Q: What is the target, and how does the starting design sit on it?

Target sequence, a TIGR03667 family PPOX class F420-dependent oxidoreductase from a Chloroflexota bacterium: MSSGSSPYSYPIVATLNRKLLDTTTARGKHVAARLKREIVIWLATTNPDGRPLVVPVWFLFEGDTFLIYSVPGQKVRNLERSNLVSLHLNSTPDGGDVVRVEGTAQVMKRQPPAYKVPGYVKKYASQIKGNGWTPESFSADYRIPIRIRATKFHGGD
Starting design, a 63-residue minibinder: GELSVETILDLLREFFPSDAQFEKAKALLESGNLDEEAISKLSDDERNALWEFLDAYDAAVAQ

Predicted starting complex, target first:
Amino acid sequence: MSSGSSPYSYPIVATLNRKLLDTTTARGKHVAARLKREIVIWLATTNPDGRPLVVPVWFLFEGDTFLIYSVPGQKVRNLERSNLVSLHLNSTPDGGDVVRVEGTAQVMKRQPPAYKVPGYVKKYASQIKGNGWTPESFSADYRIPIRIRATKFHGGD
Amino acid sequence: GELSVETILDLLREFFPSDAQFEKAKALLESGNLDEEAISKLSDDERNALWEFLDAYDAAVAQ
């Protein structure tokens, strides 16, 4: 009998609304701004023998997540075995302004292709055109959608 | 943006339609334990459904 009980599940709401990157600080705002504007992030996955694989990827940063579209290849196969990843922006030439992210990755079954994601197309319009693609031809090649959910931001304290 | 708990649970049911899967997902979210260990215990199908639900939730609250 739940007569007089709270109608709310505060834990589920708290879980869903938790923000990992703290954008109330100057450093957190800086990290968010870099993730919004920067073209490349380096994705680290683990090969079957434990060797790190580190490759550059395009990404859309939204709500502590990274949406990546990939060609088939080793990075995708690595995720079938282990979903633990690291992401790292370029540093300054002297190794400063470090932004590193730990996260868990999922190859998405029902994510629309890149050309149907307006935020992604808007971010990469110049690069897609500059490489001689249309949004559709890019999407046909880069057809594997990966969503990474951050579990820790280093450098965004 | 804000969604009621009722709306959140209705949305969760769309991605976890069986009673057993729904209750498992609800309990996971209520625990607040979405760390890497908890996620590693999910099957690929369960993790995909969870990610799709979280994407749908994020889209619903974004304006």

A: Most of the contact comes from the binder's helix 4. Its Trp51 lies across the target's Thr104, Gln106, Met108, Arg147 and Arg149. Around it, Asp44 and Asp45 pair with the target's Lys109, Glu52 with Arg110, and Asp55 and Asp58 with the arginines at 147 and 149. A greasier region forms where the binder's Ile8, Leu29, Leu34, Phe53 and Tyr57 meet the target helix carrying Ile12, Thr15 and Leu16. Everything here is computed, structures and outcomes alike: each result is a modelled shift in binding, not one observed in an experiment.

Q: Take W51Y+E52Y first. Trp51 covers the strand patch, and Glu52 pairs with the target's Arg110. What happens when both become Tyr?

A: The candidate is predicted to diminish binding severely, so the working design stays as it is. The model finds no placement it trusts, leaving no new contacts to read. A likely factor is that Tyr52 has no negative charge to offer Arg110, but the two edits are not separated.

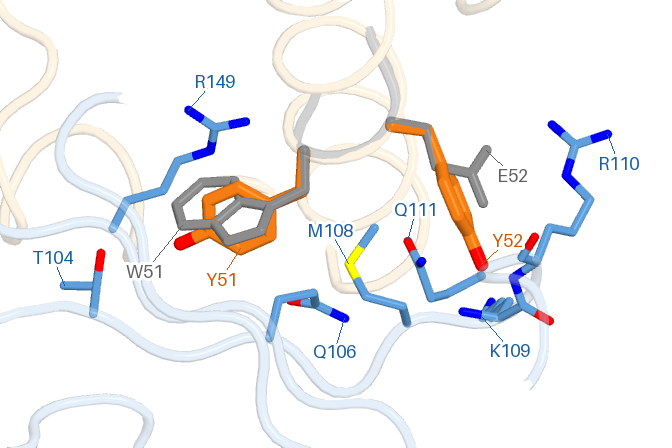
W51Y+E52Y drawn on the earlier design's pose, with old side chains in gray, new ones in orange, and the target's Thr104, Gln106, Met108, Lys109, Arg110, Gln111 and Arg149 in blue. In every panel, a dashed line is a polar contact in that particular model; some don't hold up in repeat predictions, and the text doesn't count them.

Q: And R47L+W51D+E52R? Arg47 hydrogen-bonds to the target's Gln106 and lies against it; Trp51 and Glu52 are as before.

A: Predicted affinity decreases by a large margin, and the edits are dropped. Again the binder has no reliable placement. Arg52 would put a positive charge near the target's Arg110, which probably hurts, though the blame cannot be divided among three changes.

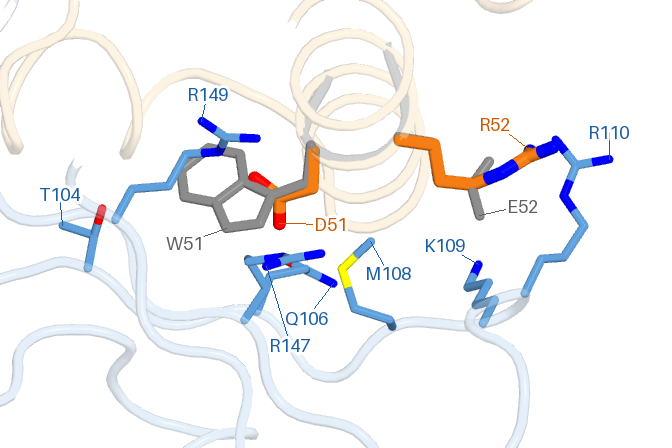
R47L+W51D+E52R, showing positions 51 and 52 on the earlier design's pose, with the target's Thr104, Gln106, Met108, Lys109, Arg110, Arg147 and Arg149.

Q: What about E52K+D58V, which changes two acidic residues, one paired with the target's Arg110 and the other with its Arg149?

A: This candidate is predicted to impair binding badly, and the working design is kept. No dependable pose emerges. Both edits remove a negative charge that faces a target arginine, a plausible reason for the drop, but either could be responsible.

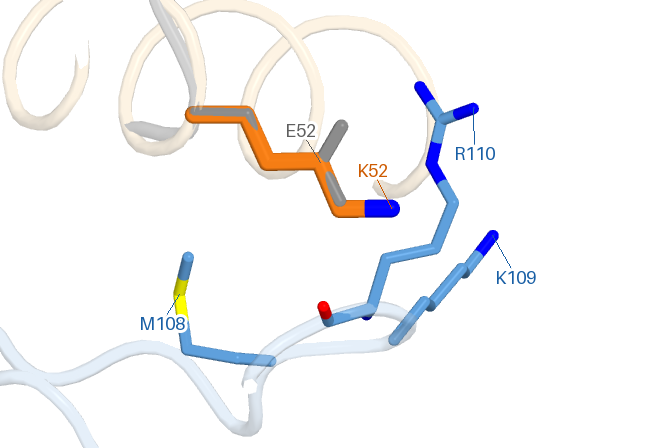
E52K from the E52K+D58V candidate, on the earlier design's pose, with the target's Met108, Lys109 and Arg110.

Q: Next is G32A+F53I. Gly32, in a loop, makes only slight contact with the target's Thr15, while Phe53 on helix 4 rests against Leu16. Does the pair help?

A: No, binding is predicted to diminish greatly, and neither edit is carried forward. The model loses its confident placement. Ile53 is still hydrophobic but lacks the aromatic ring, which may matter against Leu16. The earlier contacts alone do not explain so large a fall, nor say which edit causes it.

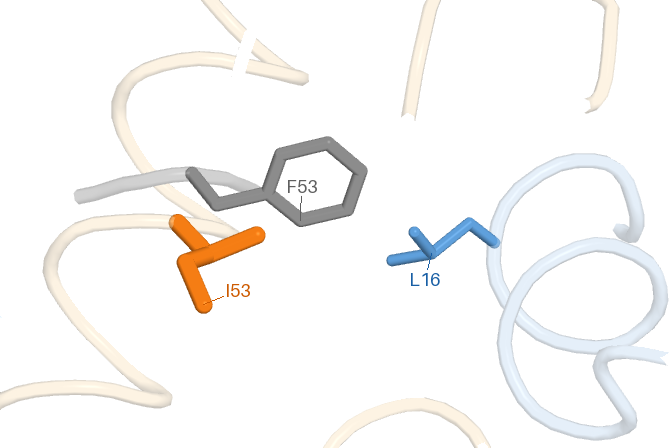
F53I from the G32A+F53I candidate, with the target's Leu16.

Q: Now a single edit, D55H. Asp55 forms salt bridges with the target's Arg147 and Arg149. Can His stand in?

A: Predicted affinity is essentially unchanged, so the working design keeps Asp55. His55 touches Arg147 and hydrogen-bonds to it, but both salt bridges go, as does Asp44's with the target's Lys109. Phe15 gains contact with Arg110, Asn48 with Gln106, and Glu52 with Met108. Perhaps these gains offset the lost charge pairs.

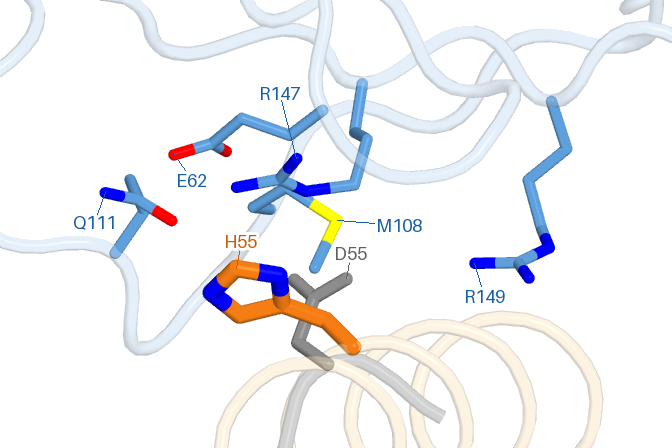
D55H with the target's Glu62, Met108, Gln111, Arg147 and Arg149.

Q: What does E14Q+L54M do? Glu14 has no lasting contact with the target, and Leu54 rests against Arg149.

A: It is predicted to improve binding, and both edits join the working design. Met54 keeps Arg149 and adds the target's Leu16. Elsewhere, Ile39 reaches Thr104 and Asn48 reaches Gln106, while Ile8 leaves Leu16 and Trp51 gives up its hydrogen bond to Arg147's backbone. Met's long, nonpolar side chain may suit both neighbors. Gln14 still touches nothing, but its share is untested.

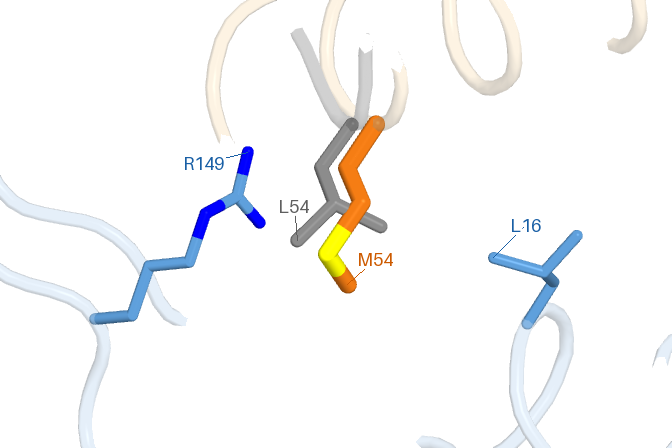
L54M from the E14Q+L54M candidate, with the target's Leu16 and Arg149.

Q: Return to position 51 with W51F. Trp51 now touches the target's Gln106, Met108, Arg147 and Arg149, and its backbone hydrogen-bonds to Arg149. Is a smaller aromatic better or worse?

A: Better: the edit is predicted to boost binding, and Phe51 enters the working design. It keeps those four side-chain neighbors and adds Thr104, though the backbone hydrogen bond disappears. Arg47 also touches the target's Asn83, and Asp58 pairs with Arg149. A fully nonpolar ring may simply suit this patch better than Trp, which carries a polar group.

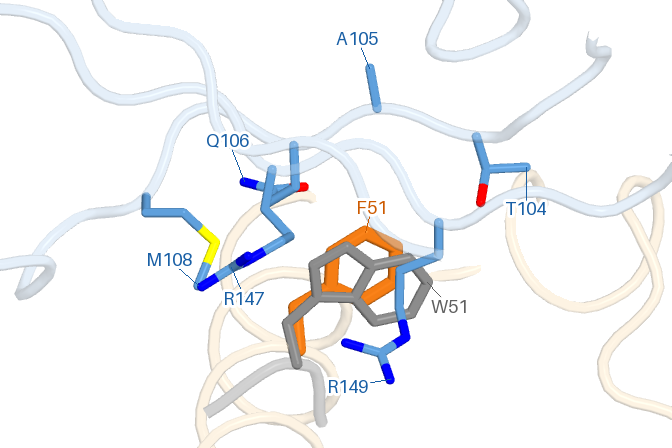
W51F with the target's Thr104, Ala105, Gln106, Met108, Arg147 and Arg149.

Q: Then Y57H. Tyr57 lies against the target's Leu16 and hydrogen-bonds to Asn17. What does His change?

A: Very little: predicted affinity holds about level, and Tyr57 remains for now. His57 still meets Leu16 but loses the bond to Asn17. Meanwhile the binder's Ile8 gains contact with the target's Val13 and Leu16. The extra nonpolar contact possibly makes up for the missing hydrogen bond.

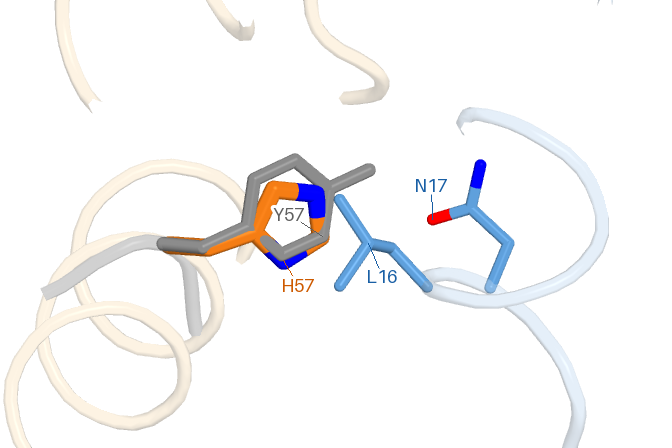
Y57H with the target's Leu16 and Asn17.

Q: Suppose Y57H comes with two more edits, as E2L+E6S+Y57H. Neither Glu2, in the loop before helix 1, nor Glu6, on that helix, has a stable contact with the target. What follows?

A: This combination is predicted to improve binding, and all three edits are carried forward. Leu2 now lies against the target's Pro7, Tyr8 and Asn17. His57 and Ile8 behave as they do with Y57H alone, which is neutral, so the gain probably involves the other edits. Leu2's new nonpolar contact is the visible candidate; Ser6 still touches nothing, but the two are not tested apart.

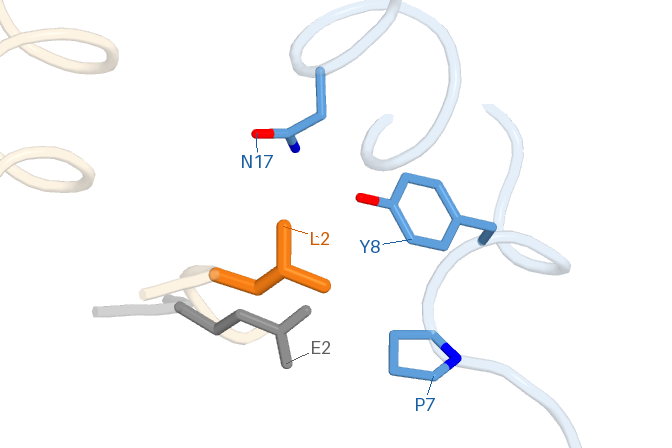
E2L from the E2L+E6S+Y57H candidate, with the target's Pro7, Tyr8 and Asn17.

Q: How does the working design respond to F51W+H57Y, which restores the starting residues at both positions?

A: Binding is predicted to diminish sharply, so Phe51 and His57 stay. Trp51 loses the target's Thr104 but regains a backbone hydrogen bond to Arg149, and Tyr57 regains Asn17. Against that, Leu2 leaves Asn17, Ile8 leaves Val13, and Asp58 loses its salt bridge with Arg149. The lost nonpolar and charged contacts may outweigh the regained hydrogen bonds, though the size of the drop is not fully explained.

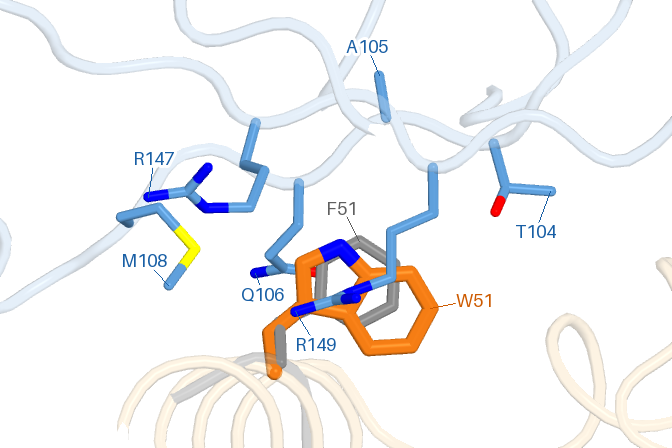
F51W from the F51W+H57Y candidate, with the target's Thr104, Ala105, Gln106, Met108, Arg147 and Arg149.

Q: Consider N48D. Asn48 touches the target's Gln106 and Lys109 and hydrogen-bonds to Lys109's backbone. Would a negative charge help beside that lysine?

A: Predicted affinity decreases heavily, and Asn48 is retained. Asp48 does form a salt bridge with Lys109 and a hydrogen bond to Gln106, but the one to Lys109's backbone is gone. Farther off, Leu2 loses Pro7 and Tyr8, and Ser40 loses its hydrogen bond to Asn83, while Gly32's backbone gains one to Arg18. Since Asp44 and Asp45 already serve Lys109, a third acid may add more repulsion than attraction.

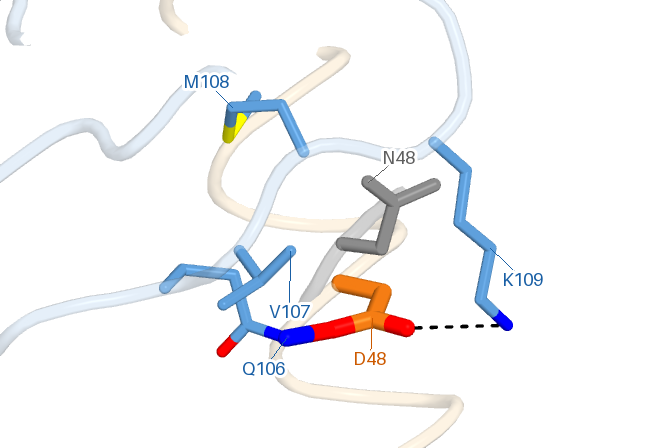
N48D with the target's Gln106, Val107, Met108 and Lys109.

Q: What about N48W+F51T+M54V, three helix 4 edits at once? Phe51 spans the strand patch, and Met54 sits between the target's Leu16 and Arg149.

A: The candidate is predicted to impair binding severely and is set aside. The model cannot settle on a pose. Thr51 is small and has no aromatic ring to cover the patch, a likely contributor, but the result cannot be assigned to any one edit.

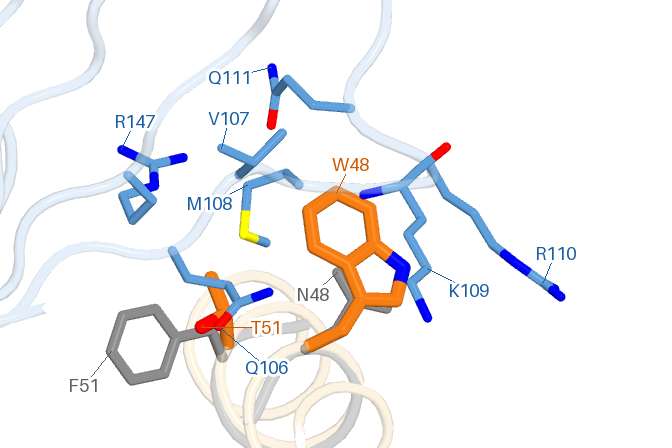
N48W and F51T from the N48W+F51T+M54V candidate, on the earlier design's pose, with the target's Gln106, Val107, Met108, Lys109, Arg110, Gln111 and Arg147.

Q: Does E52Y do any harm by itself? Glu52 touches the target's Met108 and Arg110 and hydrogen-bonds to Arg110's backbone.

A: It does: this edit is predicted to diminish binding strongly, and Glu52 stays. The complex no longer has a trustworthy arrangement. With nothing else altered, the loss belongs to this position. Tyr lacks the negative charge that suits Arg110, which is the likeliest reason.

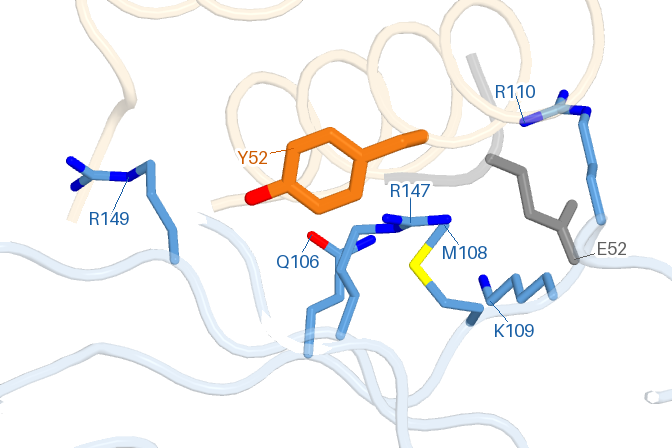
E52Y with the target's Gln106, Met108, Lys109, Arg110, Arg147 and Arg149.

Q: And D55W, a large aromatic where Asp55 pairs with the target's Arg147 and Arg149?

A: Predicted affinity decreases drastically, and the working design keeps Asp55. Trp55 touches Leu67 and Arg147 but makes neither salt bridge. Asn48 also loses Gln106, and Glu52 its hydrogen bond to Arg110's backbone. Trp probably cannot repay the lost charge pairing.

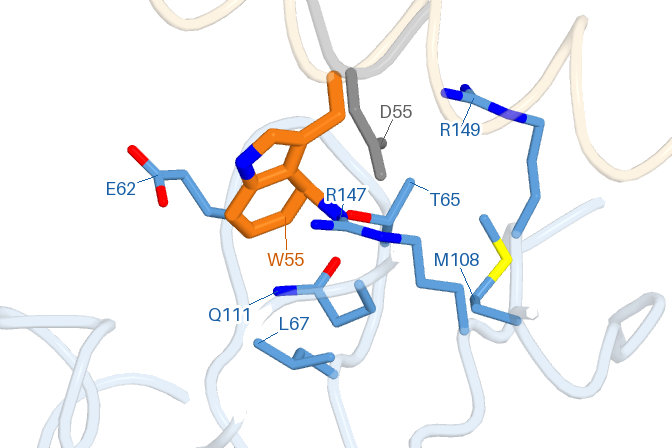
D55W with the target's Glu62, Thr65, Leu67, Met108, Gln111, Arg147 and Arg149.

Q: Could M54Y improve on Met54, which touches the target's Leu16 and Arg149?

A: It is predicted to impair binding, clearly though not drastically, so Met54 remains. Tyr54 touches the same two residues, and the only listed loss is Leu34's contact with Thr15. Tyr's bulk may be a poorer fit, but the contacts explain little.

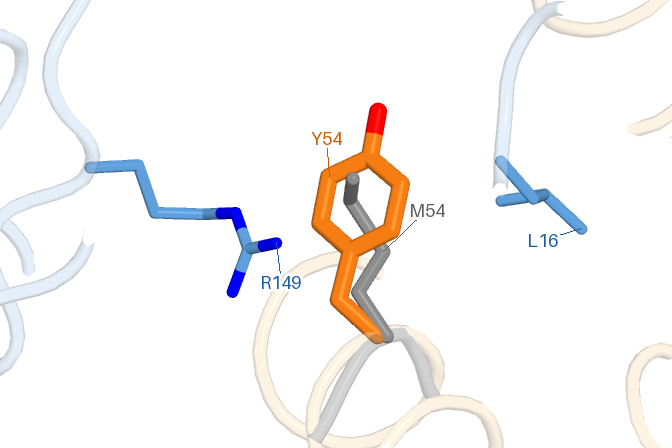
M54Y with the target's Leu16 and Arg149.

Q: Finally, F51M. Is a flexible nonpolar side chain enough at the center of the patch?

A: Apparently not: binding is predicted to diminish plainly, and Phe51 is kept. Met51 holds Gln106, Met108, Arg147 and Arg149 but misses Thr104. Ile39 also loses Thr104, Arg47 loses Asn83, and Asp58 its salt bridge with Arg149. An aromatic ring seems to matter here beyond being nonpolar.

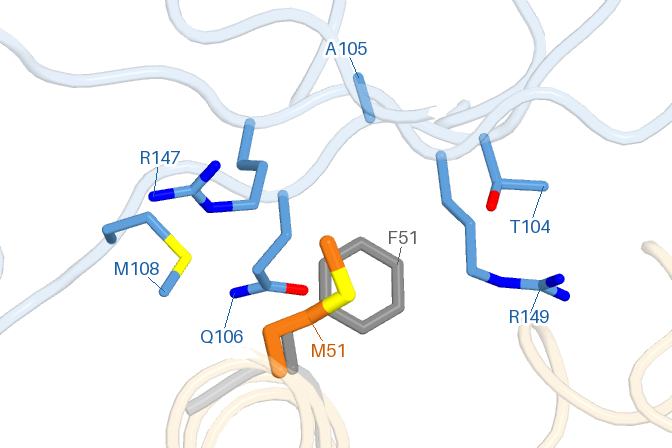
F51M with the target's Thr104, Ala105, Gln106, Met108, Arg147 and Arg149.

Q: Which design stands at the end?

A: The one carrying E2L, E6S, E14Q, W51F, L54M and Y57H, whose predicted affinity is far above the starting design's.

Final design: GLLSVSTILDLLRQFFPSDAQFEKAKALLESGNLDEEAISKLSDDERNALFEFMDAHDAAVAQ

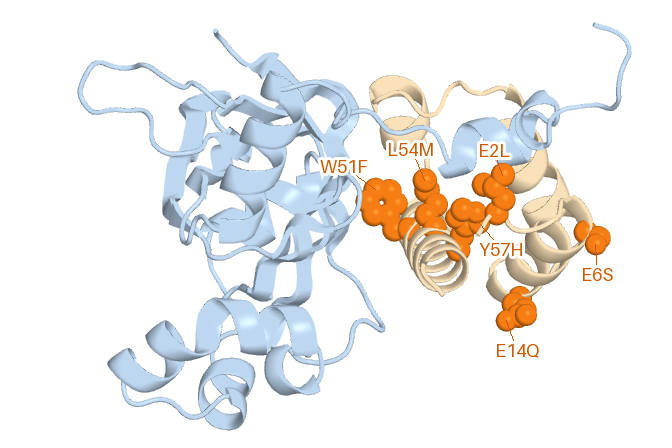
The whole final complex, with the target in pale blue, the binder in pale orange, and the side chains that differ from the start as orange spheres.

Q: So what does this target want from a binder?

A: The predictions favor a helix that sets a nonpolar aromatic at its center and acids around it. At position 51, Phe is preferred to Trp and Met; Tyr, Asp and Thr appear only in failed combinations. Position 52 wants Glu beside the target's Arg110: Tyr alone is very costly, and Lys and Arg fare no better in combinations. Position 55 favors Asp facing Arg147 and Arg149, tolerates His in the starting design, and rejects Trp. Asn48 is worth keeping, since even a new salt bridge does not rescue Asp there.

Toward the target's helix, nonpolar contact is the theme. Met54 is favored over Tyr, although its gain over Leu arrives together with E14Q. Leu2 probably helps, but it is not isolated from E6S. Position 57 accepts Tyr or His about equally when changed alone. Phe53 looks worth keeping, with the caution that its replacement is tested only alongside G32A.

What to avoid, then, is positive charge near Arg110, loss of the aromatic at 51, and trading Asp55 for bulk.